Designing a minibinder against a bacterial NERD domain-containing protein

The target is a bacterial NERD domain-containing protein, or possibly one domain of it: MDRGNHYESAFESYLQNNKICYVAVDEQRRSCLGGEPVKSLDFILYAESGARFVVDVKGRKFPGGPTGKPKKVWECWSTIDDVEGLERWAGMSGPTFQGLLVFIYDIANEVNLPENTEDFWKCRDKRYLARAVLVSDYRAQMRLRSTSWRTVDLPGKVFRSLVKPLRYFLELPEIEEEFETDW

The 67-residue minibinder that serves as the initial template is: QDEAAELLIKIIIHDIKFGPNGKPKTRKEMEEAYQQAIKELKANPYFTPSQVRKLVEKLKKKFKELQ

Predicted starting complex, target first:
């Protein structure tokens, strides 16, 4: 299948490499249930603890900003529809399900991350970093970013306080680190 | 046309068939998981009674196909 979204392909590679039990959701199966559209459900993840996650993948470049004018910012925007849709999917799926927004960053070649950076991997000719936040935590602190496009985001300090390596939620081995924003 | 319901049933069926580590459940474990799934659908505040009836019927059909 040709997705055209290299972030979803890279995320699937991460899941396979870490032997995570998952279901990739066919894009053609995203339709209404109960009269309201269910937006952006990309994956379902199954942690060994019994925790379950409905996942929406957000692909971003790092550094952000226009070509030639990079900003050392970890972009974390989403849409109101995606946040609300993912919460509905978690609720419909059952009490063991939580929604995760998974930000997959395409790391520019000139960027050097600490050697022990968790959830940093190569897929094809690109390097990716995964960081995740519970959609409930995101919604509780999100702010309107654009009325016309219905986008939301988190202030940088808030995002850093909430986001974790995806390994944390899946209860995989982790290396202790702090999320850095000054690259 | 009701593709979201089909996806939800797939989610539930996966949980019926497999434990948290992806290992297949025994028949007894699957029957227990199936009864629990019906109970959770009926208790789920996200669904109207009509939606619950449709989902339970779909789940029954899919579960019988596993037997």
């Amino acid at each position: 299948m040709d997705r055209g979204n290299h972030y979803e392909s890279a995320f699937e590679s991460y899941l396979q490499n870490n032997k995570i039990c998952y279901v990739a959701v066919d894009e053609q199966r995203r339709s209404c249930l109960g009269g309201e559209p269910v937006k952006s459900l990309d994956f379902i993840l199954y942690a060994e603890s019994g925790a379950r996650f409905v996942v929406d993948v957000k692909g971003r470049k790092f550094p952000g900003g226009p070509t030639g004018k990079p900003k050392k910012v970890w972009e974390c925007w989403s849409t109101i529809d995606d946040v609300e849709g993912l919460e509905r999917w978690a609720g419909m799926s059952g009490p063991t399900f939580q929604g995760l927004l998974v930000f997959i960053y395409d790391i520019a070649n000139e960027v050097n991350l600490p050697e022990n950076t968790e959830d940093f991997w190569k897929c094809r000719d690109k390097r990716y970093l995964a960081r995740a936040v519970l959609v409930s935590d995101y919604r509780a602190q999100m702010r309107l970013r654009s009325t016309s496009w219905r986008t939301v985001d988190l202030p940088g300090k808030v995002f850093r306080s909430l986001v974790k390596p995806l390994r944390y939620f899946l209860e995989l081995p982790e290396i202790e680190e702090e999320f850095e924003t000054d690259w | 046309q009701d593709e979201a319901a089909e996806l939800l049933i797939k989610i539930i069926i996966h949980d019926i068939k497999f434990g948290p580590n992806g290992k297949p459940k025994t028949r007894k474990e699957m029957e227990e998981a199936y009864q629990q799934a019906i109970k959770e659908l009926k208790a789920n505040p996200y669904f109207t009674p009509s939606q619950v009836r449709k989902l339970v019927e779909k789940l029954k059909k899919k579960f019988k196909e596993l037997q």

Both the structures and the effects on binding are predicted by computation, not measured.

What happens when Ile11Val shortens a side chain in the binder's first helix? The design ranks worse. Ile11 rests against the target's Ile44 and Phe97, and with valine the binder has no reliable placement. One carbon fewer may leave this hydrophobic patch underfilled.

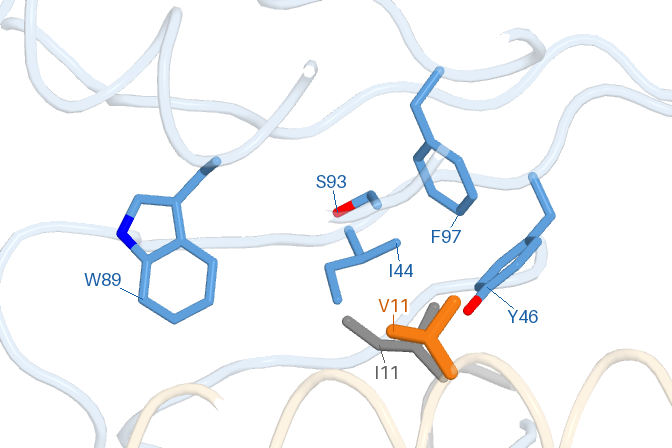
Ile11Val, with the old side chain gray, the new one orange, and target residues including Ile44 and Phe97 blue. These views use one predicted model apiece and draw its polar contacts as dashes; the text counts only contacts that most of the models share.

Does Asp2Phe, in the binder's opening loop, make a difference? Predicted binding is essentially unchanged, so the template stays. Asp2 only grazes target Ser31, Cys32 and Leu33, and phenylalanine finds no lasting partner, although binder Leu8 gains contact with target Met92.

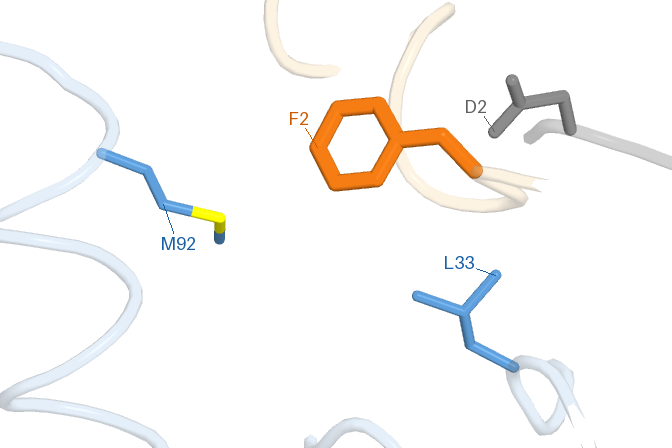
Asp2Phe near target Leu33 and Met92, with the old binder overlaid on the new pose.

How does Ala4Leu + Gln51Glu, in the first and third helices, fare? It is computed to be unfavorable. Ala4 nestles against target Leu33 and Trp89 and hydrogen-bonds through its backbone to Ser31, while Gln51 brushes target Leu33 and Gly34. The variant's placement is uncertain, and either replacement could be responsible.

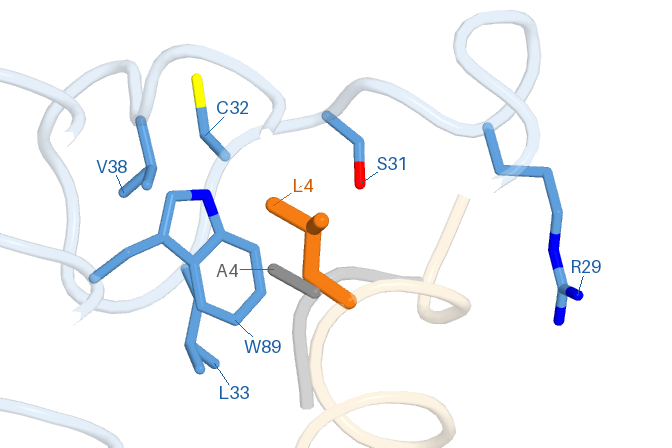
Ala4Leu among target Ser31, Leu33 and Trp89.

What about Leu8Phe, in the first helix? This replacement is expected to reduce affinity. Leu8 lightly touches target Leu33, Met92 and Ser93, and no dependable complex emerges with phenylalanine. A rigid ring may fit this space poorly.

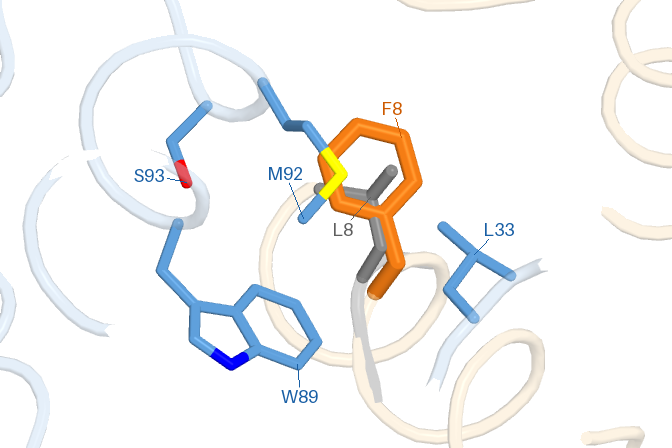
Leu8Phe beside target Leu33, Trp89, Met92 and Ser93.

What follows from Asp15Glu + Asn44Asp, in the first helix and a later loop? The design ranks far worse. Asp15 forms a salt bridge with target Arg52, and Asn44 hydrogen-bonds to the backbone of target Gly91. The variant has no clear binding position. Glutamate's extra length or aspartate's inability to donate a hydrogen bond could matter, but this step cannot separate them.

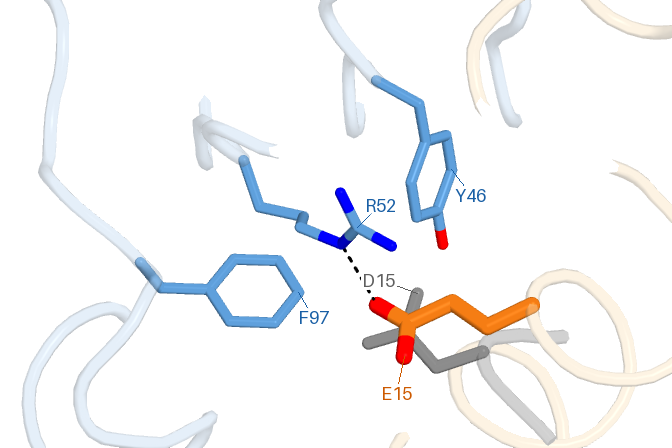
Asp15Glu with target Tyr46, Arg52 and Phe97.

How does the first helix respond to Leu8Thr? Predicted binding is reduced. Leucine's light contacts with target Leu33, Met92 and Ser93 give way to an uncertain placement. Since both a larger ring and a smaller polar group lose ground, leucine's shape and hydrophobicity seem to suit the site.

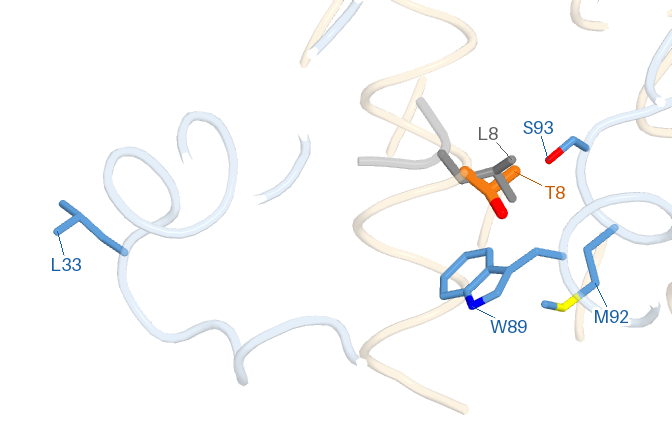
Leu8Thr beside target Leu33, Trp89, Met92 and Ser93.

What does Glu3Pro + His14Arg do at the two ends of that helix? It ranks better and becomes the template. Glu3 lies against target Arg29, whereas Pro3 meets target Ser31, and Arg14 keeps histidine's contact with target Tyr46. Proline often suits the start of a helix, and arginine can lie along an aromatic ring, but neither can be credited alone.

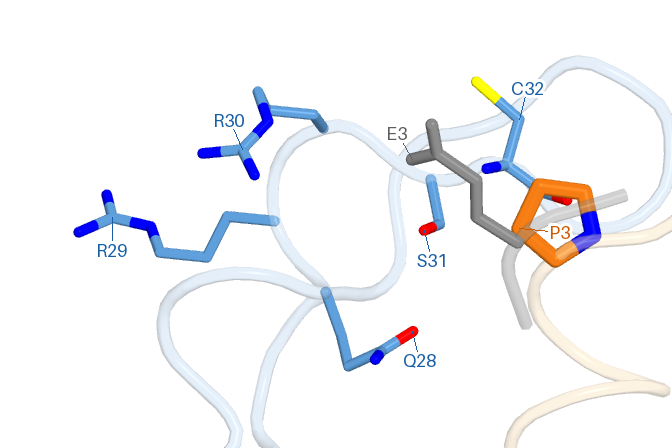
Glu3Pro beside the target stretch from Gln28 to Cys32.

And Glu40Phe, in the second helix? It is expected to enhance affinity and is carried forward. Glutamate touches only Pro95 of the target, while phenylalanine spreads across Met92, Ser93, Gly94 and Pro95. Binder Ile11 also gains contact with target Ser93. The gain may come from covering the surface where the target's helix turns into a loop, or from removing an ill-fitting glutamate.

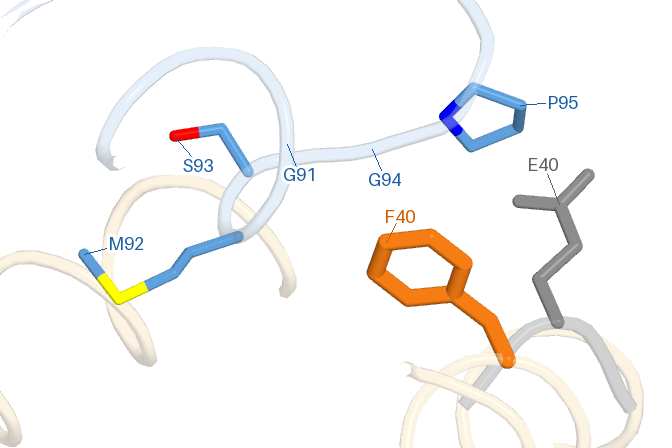
Glu40Phe beside the target stretch from Gly91 to Pro95.

Where does Asp2Glu + Arg14Ala lead? The result is expected to be a much weaker binder. In the template, Asp2 now touches target Leu33 and hydrogen-bonds to the Gly34 backbone, while Arg14 leans on target Tyr46, near the like-charged Arg52. The variant cannot be placed reliably. Alanine removes any repulsion but probably also the packing, and the longer acid may contribute too.

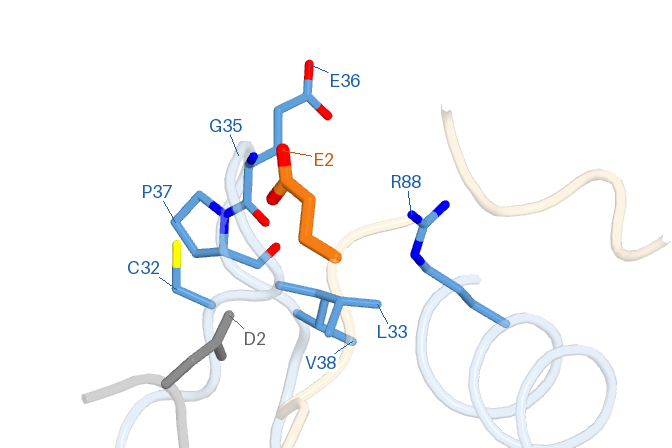
Asp2Glu near target Leu33, Gly35 and Arg88, with the variant overlaid on the template's pose.

What is the effect of Ala4Tyr, early in the first helix? It is computed to be strongly unfavorable. Ala4 tucks against target Cys32, Leu33 and Trp89, and tyrosine yields no convincing complex. The likely cause is crowding, which would also fit the earlier step containing leucine here.

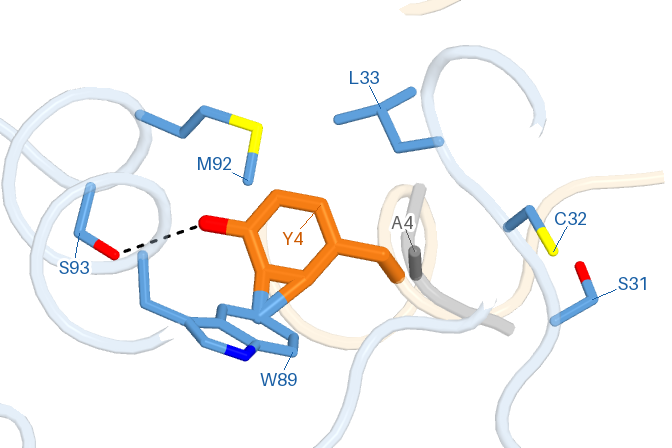
Ala4Tyr among target Cys32, Leu33 and Trp89.

How does Arg14Tyr + Asn21Lys, in the first helix and the following loop, compare? It ranks far worse. Tyr14 still meets target Tyr46, and Lys21 sits against target Glu48, which asparagine only skims. Binder Ile11 gains target Trp89, while binder Asp2 loses its packing against target Leu33. These modest shifts do not explain so large a drop.

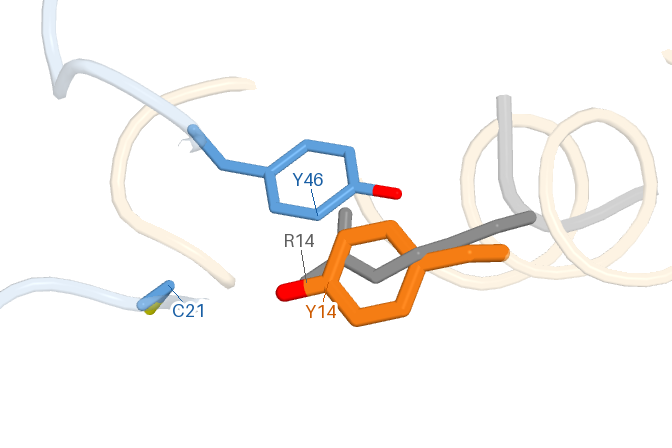
Arg14Tyr with target Cys21 and Tyr46.

What comes of Asp15Phe + Gln51Leu, in the first and third helices? Predicted binding is greatly reduced. Asp15 pairs with target Arg52, and Gln51 now hydrogen-bonds to the backbone of target Leu33. Neither hydrophobic side chain can make such bonds, which may be why the variant finds no settled position.

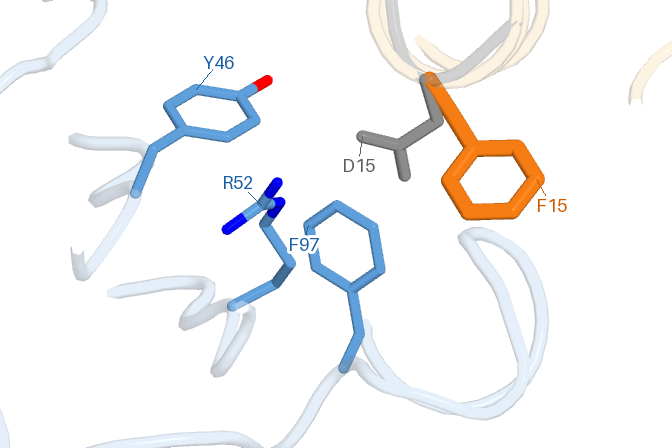
Asp15Phe near target Tyr46, Arg52 and Phe97, with the variant overlaid on the template's pose.

What does Arg14Tyr do by itself? It ranks far worse, so this replacement suffices for a large loss without Asn21Lys. Tyr14 keeps target Tyr46 and adds Val23, which binder Lys10 also reaches. Binder Ile11 trades target Ser93 for Trp89, and binder Asp2 again stops packing against target Leu33. The binder may be shifting into a poorer overall fit despite its new contacts.

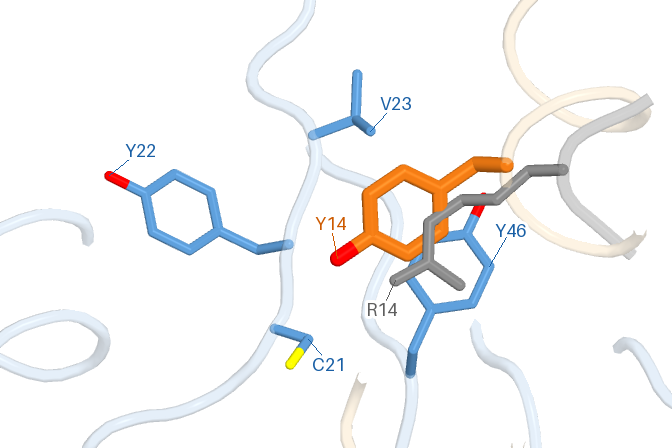
Arg14Tyr with target Cys21, Tyr22, Val23 and Tyr46.

Does Gly22Asn + Lys23Thr, in the loop after the first helix, matter? The pair is computed to be favorable and joins the template. Neither old residue holds a steady contact, nor does Thr23, but Asn22 reaches target Cys21. Binder Asp2 loses its packing against target Leu33 here too, so that loss alone is unlikely to explain the earlier drops. The new contact or an altered loop shape may bring the gain.

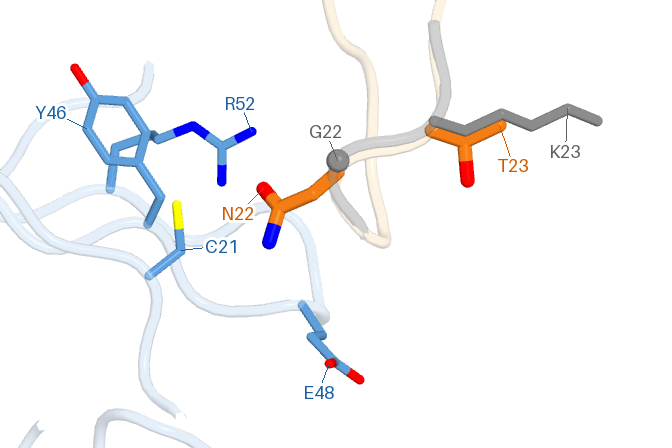
Gly22Asn + Lys23Thr near target Cys21, Tyr46, Glu48 and Arg52.

What happens with Ile12Tyr, in the first helix? Predicted binding is improved, and the replacement is kept. Isoleucine scarcely reaches target Ser93, whereas tyrosine lies against it and hydrogen-bonds to the backbone of target Met92. Its length and polar tip seem well matched to this spot. The backbone of binder Pro20 also gains a hydrogen bond to target Arg52.

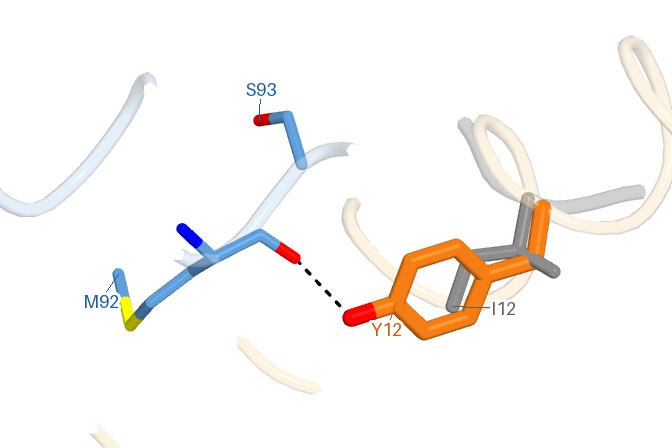
Ile12Tyr beside target Met92 and Ser93.

How does Leu7Val + Phe47Thr, in the first helix and the loop before the third, turn out? It is expected to reduce affinity. Leu7 spans target Val25, Ile44 and Trp89, but valine retains only Trp89. Phe47 bridges target Leu33 and Met92, but threonine retains only Met92. Binder Pro20 and Gln51 lose their hydrogen bonds to target Arg52 and Leu33, and binder Phe40 loses target Ser93. Smaller side chains apparently loosen the wider interface.

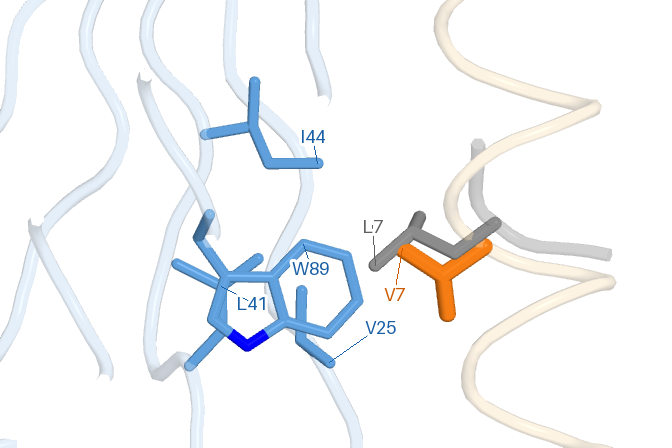
Leu7Val among target Val25, Leu41, Ile44 and Trp89.

What results from Asp2Asn + Arg14Lys, in the opening loop and first helix? The design ranks far worse. In the template, Asp2 once more rests on target Leu33 and hydrogen-bonds to the Gly34 backbone, while Arg14 lies against target Tyr46. The variant has no trustworthy placement. Lysine keeps the charge but lacks arginine's flat end group, which may suit the tyrosine ring, though the lost negative charge at binder position 2 could also matter.

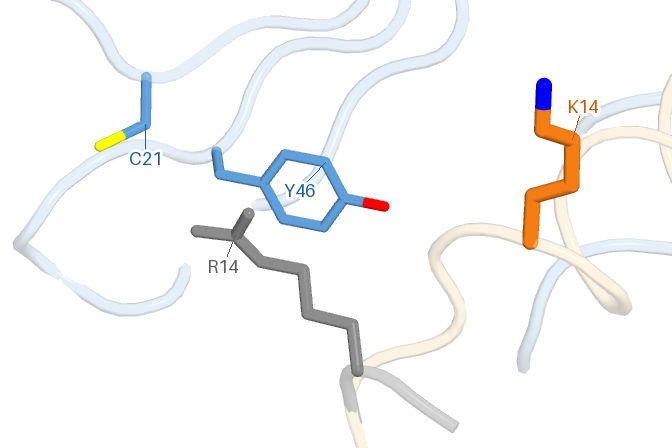
Arg14Lys near target Cys21 and Tyr46, with the variant overlaid on the template's pose.

What about Pro3Ala + Phe40Asp, in the first and second helices? Predicted binding is about the same, and the template is retained. Pro3 brushes target Arg30 and Cys32, and alanine brushes only Cys32. Asp40 gives up phenylalanine's coverage of target Met92 through Pro95 for a faint touch on Pro95. The contacts do not explain why this costs so little.

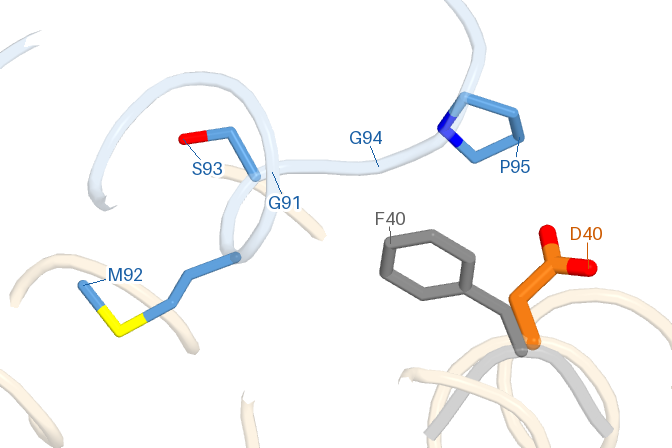
Phe40Asp beside the target stretch from Gly91 to Pro95.

The best design overall carries Glu3Pro + Ile12Tyr + His14Arg + Gly22Asn + Lys23Thr + Glu40Phe. It ranks far better than the starting binder, and its interface is predicted with confidence. Its sequence is: QDPAAELLIKIYIRDIKFGPNNTPKTRKEMEEAYQQAIKFLKANPYFTPSQVRKLVEKLKKKFKELQ

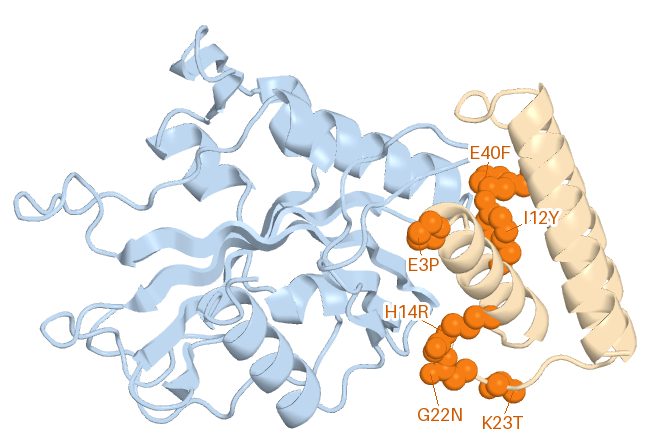
The final complex, with the target pale blue, the binder pale orange, and side chains that differ from the start as orange spheres.

The predictions favor a binder whose first helix fits closely against the target's hydrophobic surface. That means a small Ala4 against target Leu33 and Trp89, and aliphatic Leu7, Leu8 and Ile11 over target Val25, Ile44, Trp89, Met92 and Phe97. They also favor tyrosine at binder position 12, reaching the backbone of target Met92, and arginine at binder position 14, against target Tyr46.

Around this core, the binder's aromatic Phe40, Tyr46 and Phe47 gather at target Met92, although the ring at position 40 may be dispensable. The binder's polar Asp2, Asn44 and Gln51 hydrogen-bond to the target backbone, and its Pro20 backbone engages target Gly50 and Arg52. In the binder, the predictions disfavor bulk at position 4, phenylalanine or threonine at 8, valine at 11 and tyrosine at 14. Leu7, Asp15, Asn44, Phe47 and Gln51 also seem safest left alone, though that evidence comes only from paired replacements.